Scientist: The target is the plasmid stabilization system protein from the Microgenomates group; the sequence may be only one domain of it.
Target: MSEIDEPIYHVFFTKTSHKQYQKLDKLTQKKVDKAILRLQESPNQPNTERLVGHPEAGYRYRIGNYRMLFDIYPDNEIYILHIWPRGKDYKK
Starting binder, a minibinder: LPLPPLPPNAIYFIYLDYDEEEEKVYYFIAYTDSDGRLQQLTEERELPPGETVRAIARELREAARRQGVPVSVQSVTPFDDEEERRRLRRLLRR

Here is the predicted structure of the unmutated complex.
């Protein structure tokens, strides 16, 4: 039923990632919004990088000068854990 | 569910909370206006057992579609730690 299409994934913000989202300027917020729409279809996107052994998150999505960190949970749920500038996610 | 006129690509947030002792989930809905400010749409309500956040999101998308306005719907949890996430997920899947 194409008229009742649902996104495949449902996206959750945490308390922290929501606050980070709210502090972004409007242009960056719109870029994040578009990224989330793409993730809701699939986390396997060109901008998605899997982070092996990273303590903060399992995945990272590139959004201009920002990085959106997220985890994938069973039942098609995605949790946005952080949205922060490039370079801040330079661990080590 | 009647909605106010919304700008295109309005973002809806379903804010979640839960009462650990009673094992109940509560929610309220807000959306972003054209200035990027959150406007509360509903008062806090209990999420009845058997109802899902995805069902609420579907209703919002359908109502917005009837107004000719595409929308995006996400949820917001009140916490950051993984243990609280697992607890909430258990209650949401019941």
């Amino acid at each position: 039923m194409s008229e009742i299409d649902e996104p495949i994934y449902h996206v959750f913000f945490t308390k922290t990632s929501h606050k980070q989202y709210q502090k972004l300027d409007k242009l960056t917020q719109k870029k994040v919004d578009k990224a989330i729409l793409r993730l809701q279809e699939s986390p396997n996107q060109p901008n998605t990088e899997r982070l092996v052994g990273h303590p903060e998150a399992g995945y990272r999505y590139r959004i201009g000068n920002y990085r959106m960190l997220f985890d994938i949970y069973p039942d098609n749920e995605i949790y946005i854990l952080h949205i922060w500038p490039r370079g801040k996610d330079y661990k080590k | 569910l009647p909605l106010p006129p919304l700008p295109p690509n309005a973002i809806y947030f379903i804010y979640l909370d839960y009462d650990e002792e009673e094992e109940k989930v509560y929610y309220f809905i807000a959306y972003t206006d054209s200035d990027g400010r959150l406007q509360q749409l509903t008062e806090e309500r209990e999420l009845p057992p058997g109802e899902t956040v995805r069902a609420i999101a579907r209703e919002l998308r359908e109502a917005a579609r009837r107004q000719g306005v595409p929308v995006s719907v996400q949820s917001v949890t009140p916490f950051d730690d993984e243990e609280e996430r697992r607890r909430l997920r258990r209650l949401l899947r019941r």
Every structure and every outcome we discuss is a computer prediction; none of it has been measured at the bench.

Scientist: Take S72R first. S72 is on the binder's strand 4 and packs on the target's L37, a helix residue. How is this mutant predicted to fare against the running best, which for now is the starting design?

Colleague: It is predicted to fare worse, so the start stays the running best. R72 still packs on the target's L37, but the neighboring V73 loses the hydrogen bond its backbone made to the target's Q40. A likely reason is that a large, charged side chain gains little from a greasy leucine.

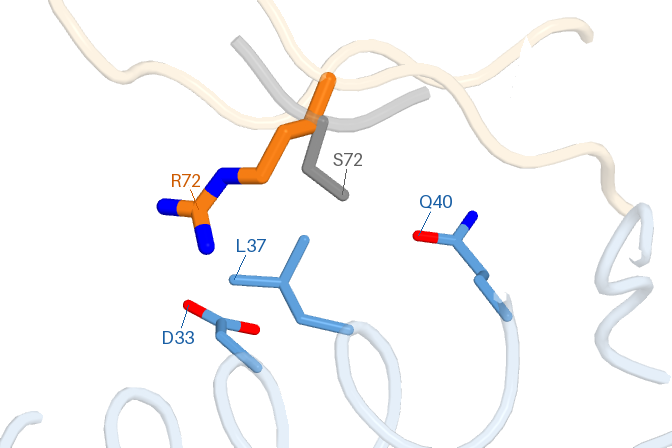
Close-up of S72R with the target's D33, L37 and Q40; the old side chain is gray, the new one orange and the target's residues blue. Dashes in these pictures mark polar contacts in a single prediction; the text counts only contacts that most of the models share.

Scientist: Next is R85D, on the binder's helix 2. R85 hydrogen-bonds to the target's Y73 and packs on its Y79. Which is predicted to bind more tightly, this mutant or the running best?

Colleague: The running best, by a wide margin in the predictions, and it is kept. D85 still packs on the target's Y79, but the hydrogen bond to Y73 is gone. Bonds made by the binder's T77, D80 and R89 disappear too. The substitution swaps a long positive side chain for a short negative one, near the target's acidic D75 and E77, which probably hurts.

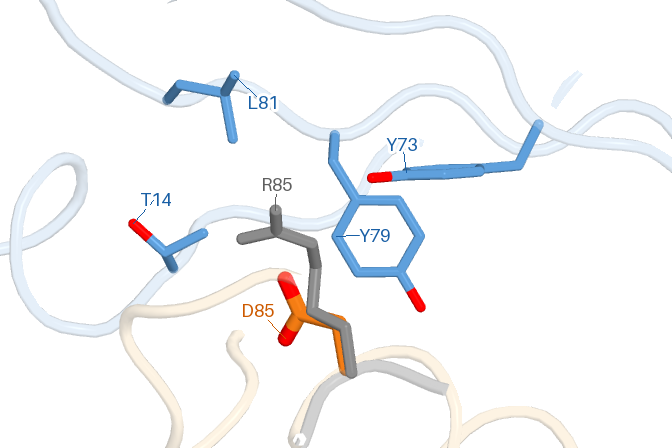
Close-up of R85D with the target's T14, Y73, Y79 and L81.

Scientist: Now V73A/S75R/F79V. What do the old residues do, and would you expect the mutant to be better or worse than the running best?

Colleague: V73, on strand 4, uses its backbone to hydrogen-bond to the target's Q40. S75, on the same strand, pairs backbone to backbone with the target's V11 and F13, hydrogen-bonds to H10 and packs on F12. F79, in the loop that follows, pairs through its backbone with K15. The mutant is predicted to be far worse, and the running best stands. The model settles on no reliable placement, so there are no new contacts to read. A bulky, charged arginine at 75 may crowd the strand pairing, but the substitutions can't be separated.

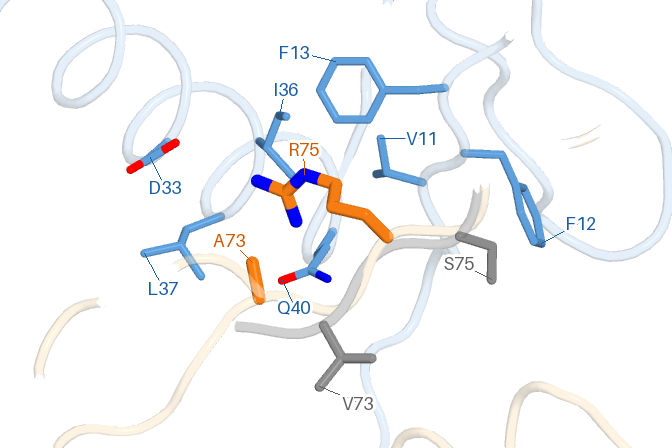
Close-up of S75R and V73A with the target's V11, F12, F13, D33, I36, L37 and Q40.

Scientist: R89N is a single substitution on helix 2. R89 packs on the target's Y73 and Y79, hydrogen-bonds to the backbone of P74 and forms a salt bridge with E77. How does the mutant compare?

Colleague: It is predicted to bind worse, so the running best is unchanged. N89 keeps only a hydrogen bond to the target's E77. Asparagine is shorter and uncharged, so it probably can't replace both the salt bridge and the packing on the tyrosines. At a distance, the binder's Q74 also stops packing on the target's V11.

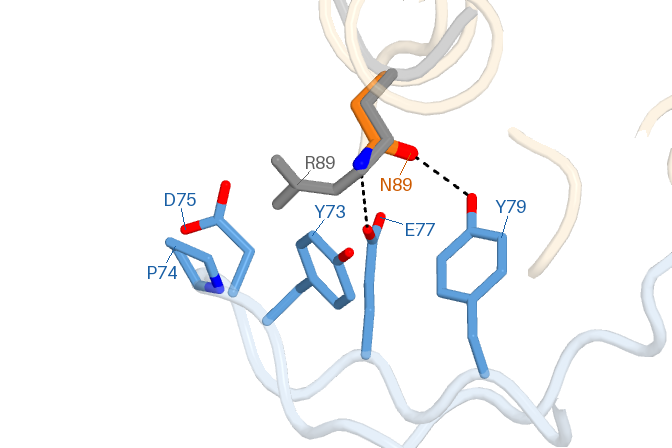
Close-up of R89N with the target's Y73, P74, D75, E77 and Y79.

Scientist: F13I/L16F/V76I changes three hydrophobic residues. On strand 1, F13 packs on the target's own F13, H18 and Y21, and L16 packs on F12. On strand 4, V76 packs on H18. Would this mutant be better or worse to order?

Colleague: Worse, with a large predicted drop in binding, and it isn't carried forward. The modelled complex has no dependable placement, so the new contacts are unknown. Isoleucine at 13 gives up an aromatic ring that sits among aromatic target residues, which may matter, though the other two substitutions could share the blame.

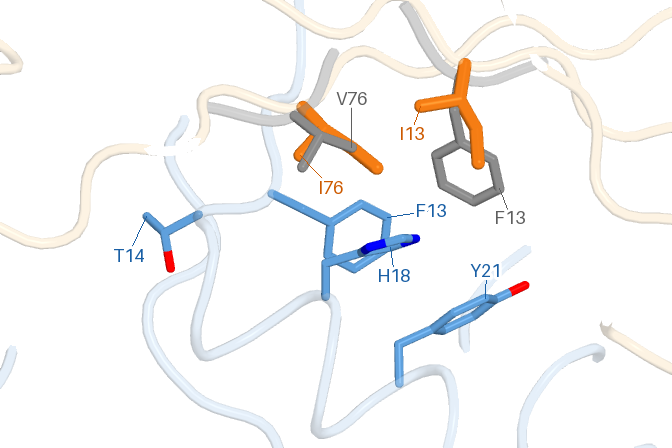
Close-up of V76I and F13I with the target's F13, T14, H18 and Y21.

Scientist: Back to position 89, this time with R89A. The arginine there still has its tyrosine packing, its bond to the backbone of P74 and its salt bridge with E77. Which binds more tightly in the predictions?

Colleague: The running best does, by a large margin, and it stays. No trustworthy pose comes out for the mutant. Alanine has neither the charge nor the length to do any of arginine's work here, which is the likely reason. Of the two single substitutions at 89, alanine is predicted to cost more than asparagine, which could at least hydrogen-bond to E77.

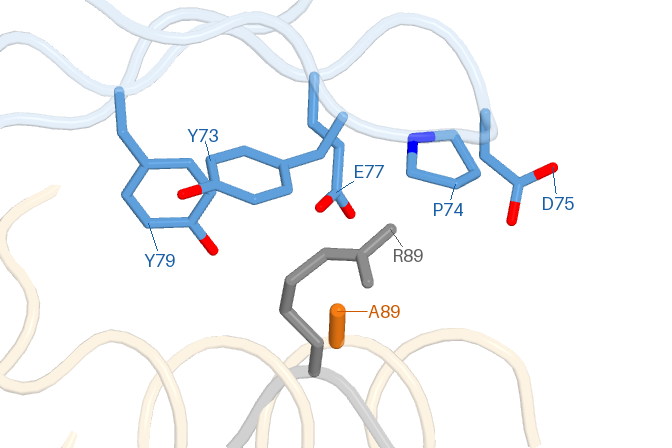
Close-up of R89A with the target's Y73, P74, D75, E77 and Y79.

Scientist: Then L38A/V73P/S75N. L38 is on strand 3 with no steady contact to the target. V73 offers its backbone bond to Q40, and S75 its pairing with V11 and F13, its bond to H10 and its packing on F12. How does the mutant fare?

Colleague: Far worse, according to the predictions, so the running best holds. Again the model can't place the complex reliably. Proline is a poor fit for most strands, so V73P is a plausible contributor, but nothing here isolates it.

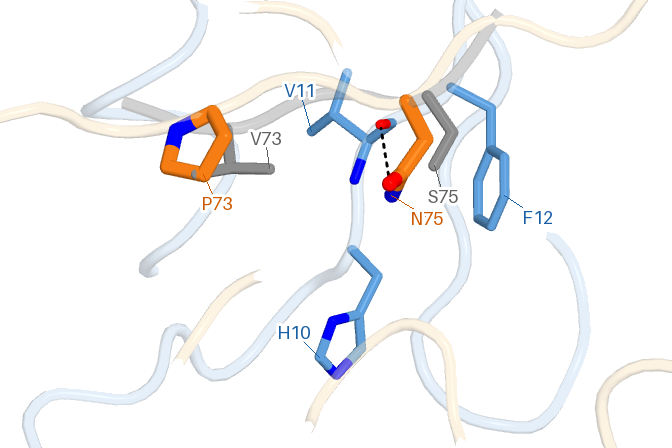
Close-up of S75N and V73P with the target's H10, V11 and F12.

Scientist: S75Y puts an aromatic residue at that same strand 4 position, on its own. Does it bind better or worse than the running best?

Colleague: Neither; the two are predicted to be about equal, and the running best is kept. Y75 retains the backbone pairing with the target's V11 and F13 and now packs on H10 as well as F12, but the hydrogen bond to H10 is lost. The added aromatic packing may offset that loss. Nearby, the binder's R54 trades its bonds to the backbones of I8 and N76 for a salt bridge with E77.

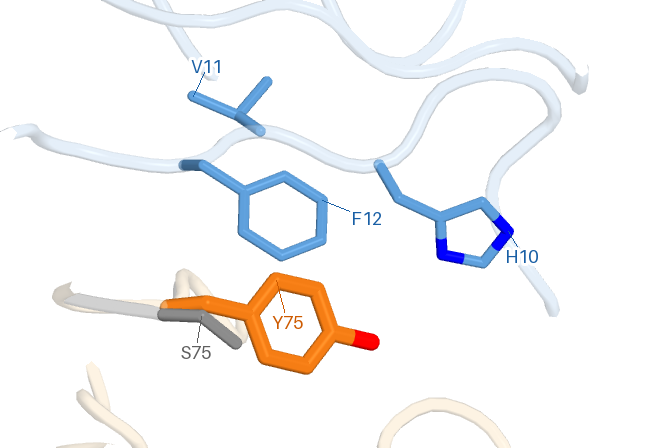
Close-up of S75Y with the target's H10, V11 and F12.

Scientist: What about F13H/V76R/D80N? F13 packs on the target's F13, H18 and Y21, and V76 on H18. D80, in the loop after strand 4, hydrogen-bonds to T14 and T16 and to the backbones of K15 and T16.

Colleague: This mutant is predicted to fare far worse, and it is dropped. There is no reliable pose to inspect. Two of the substitutions put polar or charged groups where hydrophobic side chains had packed, a likely source of trouble, but the predictions don't say which of the three matters most.

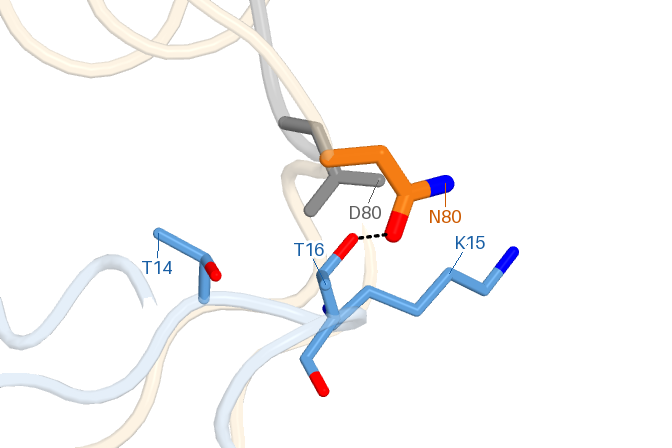
Close-up of D80N with the target's T14, K15 and T16.

Scientist: Y15F/R61N/R89K is a milder set. Y15, on strand 1, hydrogen-bonds to and packs on H18. R61, on helix 1, forms a salt bridge with E6 and packs on P7. R89 does the work we've covered. Which is tighter, mutant or running best?

Colleague: The running best is predicted to be tighter, so it remains. F15 still packs on the target's H18 but has no hydroxyl to bond with it. N61 only grazes D5 and P7. K89 keeps the salt bridge with E77 but not the tyrosine packing or the bond to P74. Lost polar contacts probably explain the drop, without showing which substitution costs most.

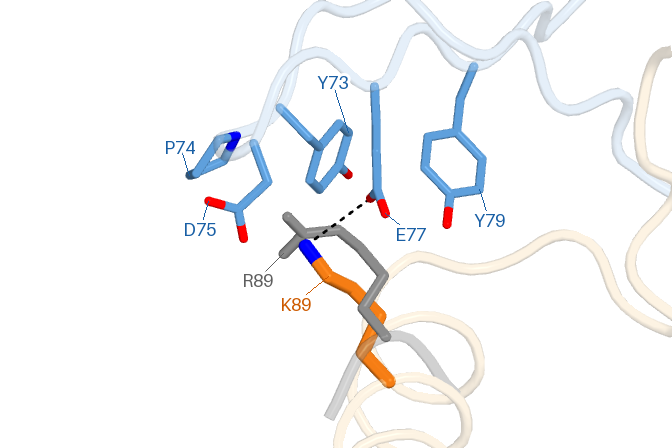
Close-up of R89K with the target's Y73, P74, D75, E77 and Y79.

Scientist: R54E is next, alone on helix 1. R54 hydrogen-bonds to the backbones of the target's I8 and N76 and packs on H10. Should I expect better or worse binding?

Colleague: Worse binding is predicted, and the running best doesn't change. E54 still packs on the target's H10, but the bonds to I8 and N76 vanish. The new negative charge also sits close to the target's E77, and repulsion between the two is the likely reason.

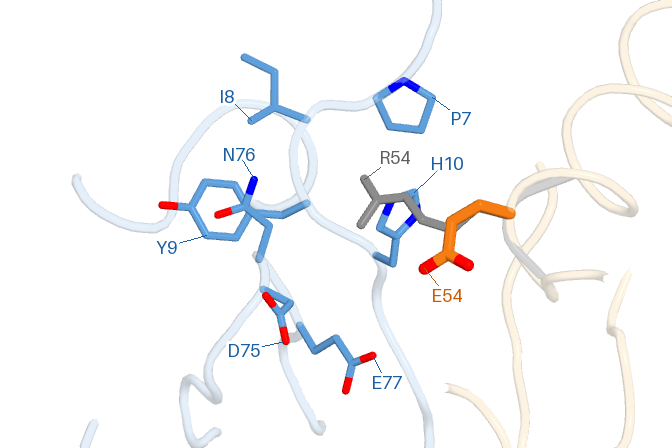
Close-up of R54E with the target's P7, I8, Y9, H10, D75, N76 and E77.

Scientist: And D35G/R54N/E62V? D35 is in a loop and only comes near the target's K26. R54 has the contacts you just gave. E62, on helix 1, has no steady contact.

Colleague: The prediction is far worse, so the set is not adopted. N54 hydrogen-bonds to and packs on the target's H10 but no longer reaches the backbones of I8 and N76. V62 gains packing on I4, and G35 is no closer to K26 than before. The shorter, neutral side chain at 54 may be part of the cause, though these contacts don't fully account for so large a drop.

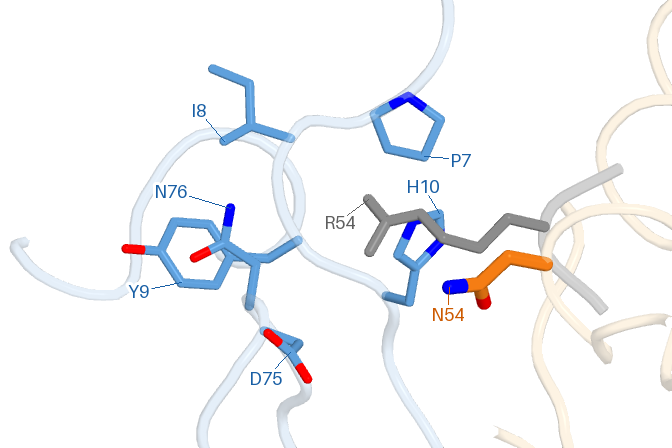
Close-up of R54N with the target's P7, I8, Y9, H10, D75 and N76.

Scientist: E44T is a loop substitution, at a residue with no steady contact to the target. How does it compare with the running best?

Colleague: About equally, in the predictions, and the running best is retained. T44 makes no steady contact either. The position probably lies too far from the target for its side chain to matter much.

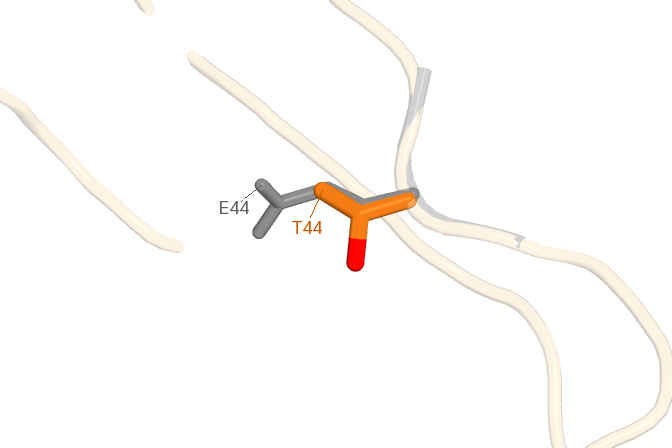
Close-up of E44T, with no target residue close enough to be drawn.

Scientist: F13I/R61G/R65L touches strand 1 and helix 1. F13 packs on the target's F13, H18 and Y21; R61 has its salt bridge with E6 and packing on P7; R65 only skims E3. Which binds more tightly?

Colleague: The running best is predicted to, and it stays in place. None of the three new residues holds a steady contact with the target. The binder's V53 and V76 pick up packing on H10 and F13, evidently not enough to compensate. Isoleucine lacks the ring and glycine has no side chain to speak of, so lost contact is the likely reason, shared in unknown proportion.

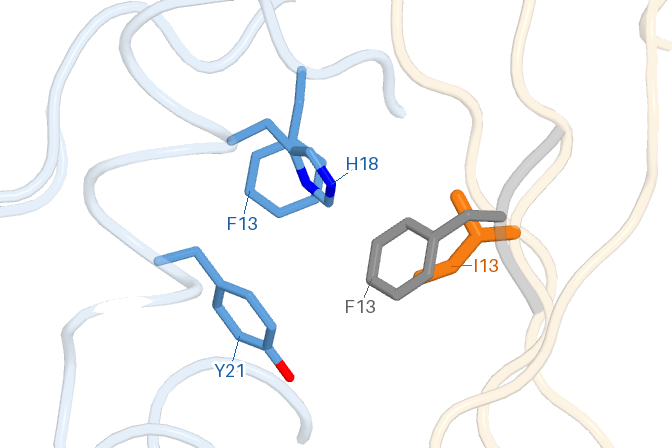
Close-up of F13I with the target's F13, H18 and Y21.

Scientist: Consider R54S/A57Y/R85L. R54 bonds to the backbones of I8 and N76 and packs on H10. A57, also on helix 1, lies just within reach of H10. R85 bonds to Y73 and packs on Y79. Better or worse?

Colleague: Much worse, as predicted, and the running best survives. The model finds no convincing pose. Two positive charges disappear from a binder facing acidic target residues, which may weaken it, but tyrosine at 57 could also contribute by its bulk.

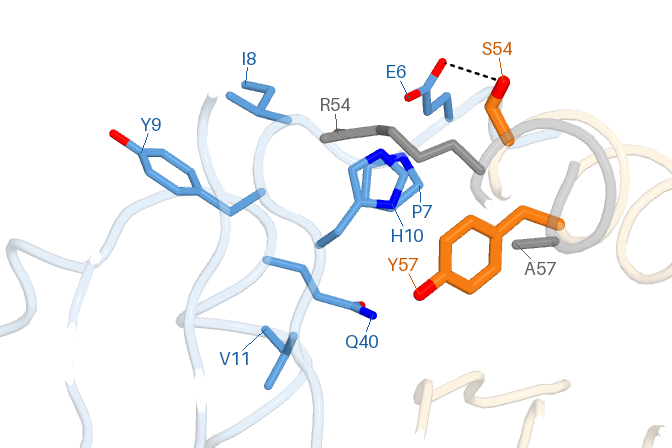
Close-up of R54S and A57Y with the target's E6, P7, I8, Y9, H10, V11 and Q40.

Scientist: How does R65E/V73I/F79M fare? R65 is only loosely near E3, V73 has its backbone bond to Q40, and F79 pairs through its backbone with K15.

Colleague: Far worse in the predictions, so it goes no further. Yet E65 packs on the target's I4, I73 keeps the bond to Q40, and the binder's R89 even gains a salt bridge with D75. On the debit side, M79 only brushes T14 and K15, and T77's side chain loses its bond to the backbone of F13. Those contacts don't explain the size of the fall.

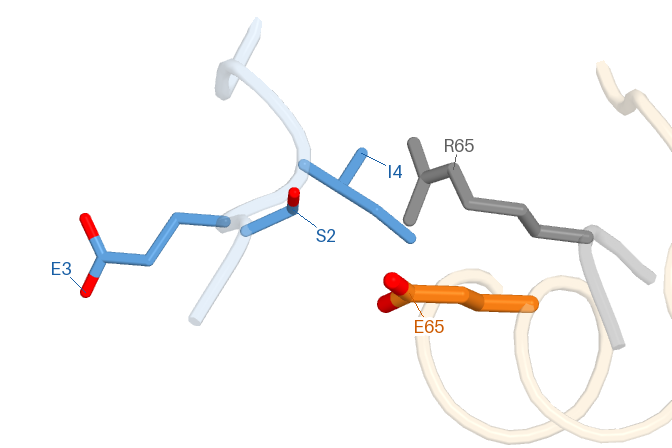
Close-up of R65E with the target's S2, E3 and I4.

Scientist: Now S34D/T77L/F79G. S34, in a loop, uses its backbone to bond to K26. T77, in the loop after strand 4, pairs with the backbones of F13 and K15, and its side chain also bonds to F13's backbone. F79 pairs with K15. Is the mutant better or worse?

Colleague: Better; predicted binding improves, and this mutant becomes the running best. L77 packs on the target's F12, T14 and Y79 while keeping its backbone pairing with F13. D34 and G79 keep the backbone bonds of the residues they replace. V73 loses its bond to Q40. The hydrophobic packing from leucine is the most visible gain and a plausible reason, but the three substitutions came together.

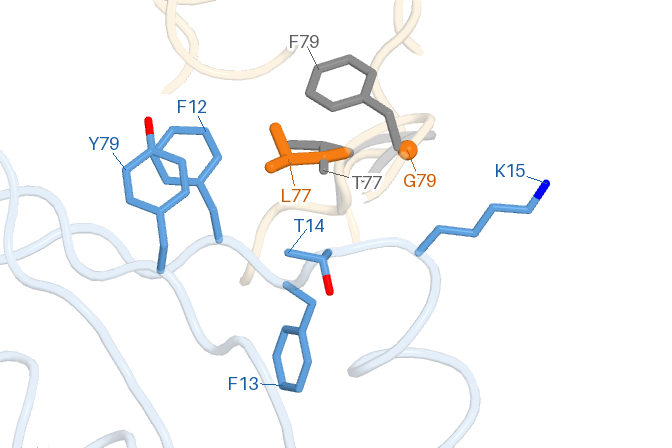
Close-up of T77L and F79G with the target's F12, F13, T14, K15 and Y79.

Scientist: On that new running best, try Q74Y alone. Q74 is on strand 4 and now packs only on the target's F13. Which is predicted to bind more tightly?

Colleague: The Q74Y mutant, so it is carried forward as the running best. Y74 packs on the target's V11, F13 and I36, and the binder's V53 adds packing on F12. A large aromatic side chain probably suits this hydrophobic patch better than glutamine does.

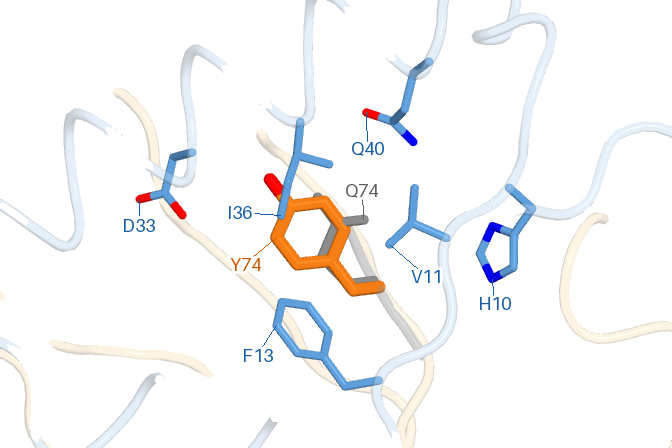
Close-up of Q74Y with the target's H10, V11, F13, D33, I36 and Q40.

Scientist: And E62R/Y74F/S75A on top of it? E62 has no steady contact, Y74 has the packing you just described, and S75 bonds to H10, packs on F12 and pairs with V11 and F13.

Colleague: It is predicted to fare far worse, and the running best stays. F74 packs on the target's F13 and I36 but not V11. A75 keeps its packing on F12 and its pairing with F13, but loses the pairing with V11 and the bond to H10. R62 barely reaches I4. Removing both hydroxyls may hurt, though which substitution dominates is unresolved.

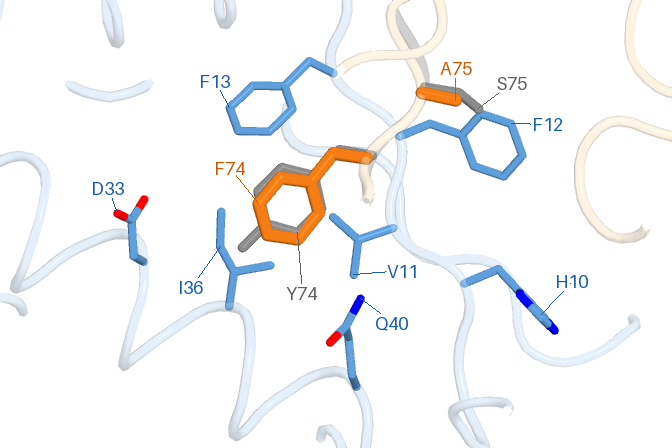
Close-up of Y74F and S75A with the target's H10, V11, F12, F13, D33, I36 and Q40.

Scientist: So which design ends up best overall?

Colleague: The one carrying S34D/T77L/F79G plus Q74Y, predicted to be far better than the start.
Final binder: LPLPPLPPNAIYFIYLDYDEEEEKVYYFIAYTDDDGRLQQLTEERELPPGETVRAIARELREAARRQGVPVSVYSVLPGDDEEERRRLRRLLRR

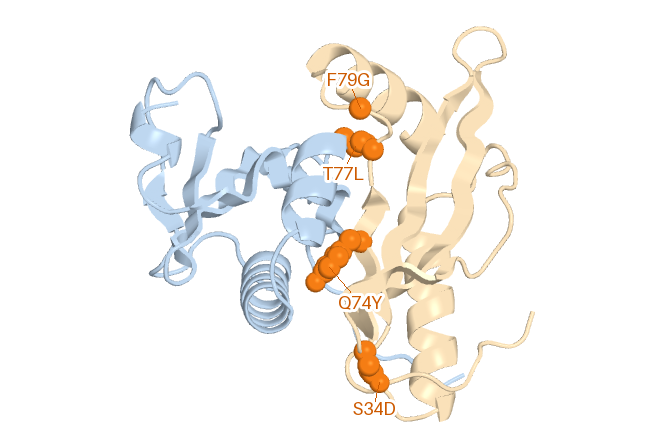
The whole final complex, with the target pale blue, the binder pale orange and the side chains that differ from the start shown as orange spheres.

Scientist: What does this target want from a binder, then?

Colleague: The predictions favor long, positive side chains facing the target's Y73 to Y79 strand. Arginine at 89 has the firmest support: asparagine and alanine each cost binding alone, and lysine did no better within a group. Keep arginine at 85, where aspartate alone is costly, and at 54, where glutamate is. Avoid acids at both.

Along strand 4 and the loop after it, they favor side chains that cover the target's hydrophobic surface. Tyrosine at 74 is supported by a single substitution; phenylalanine there was only tried in a group that failed. Leucine at 77 looks useful, but it arrived with two other changes. Position 75 accepts serine or tyrosine about equally, while arginine, asparagine and alanine appear only in losing groups. At 72, avoid arginine.

On strand 1, keep phenylalanine at 13, among the target's F13, H18 and Y21. Isoleucine and histidine never helped there, though always in company. Keeping D80, with its bonds to T14, K15 and T16, is sensible but not tested alone. V73's bond to Q40 seems dispensable, since the best design grew from a mutant that lost it. Position 44 appears free to vary, at least to threonine.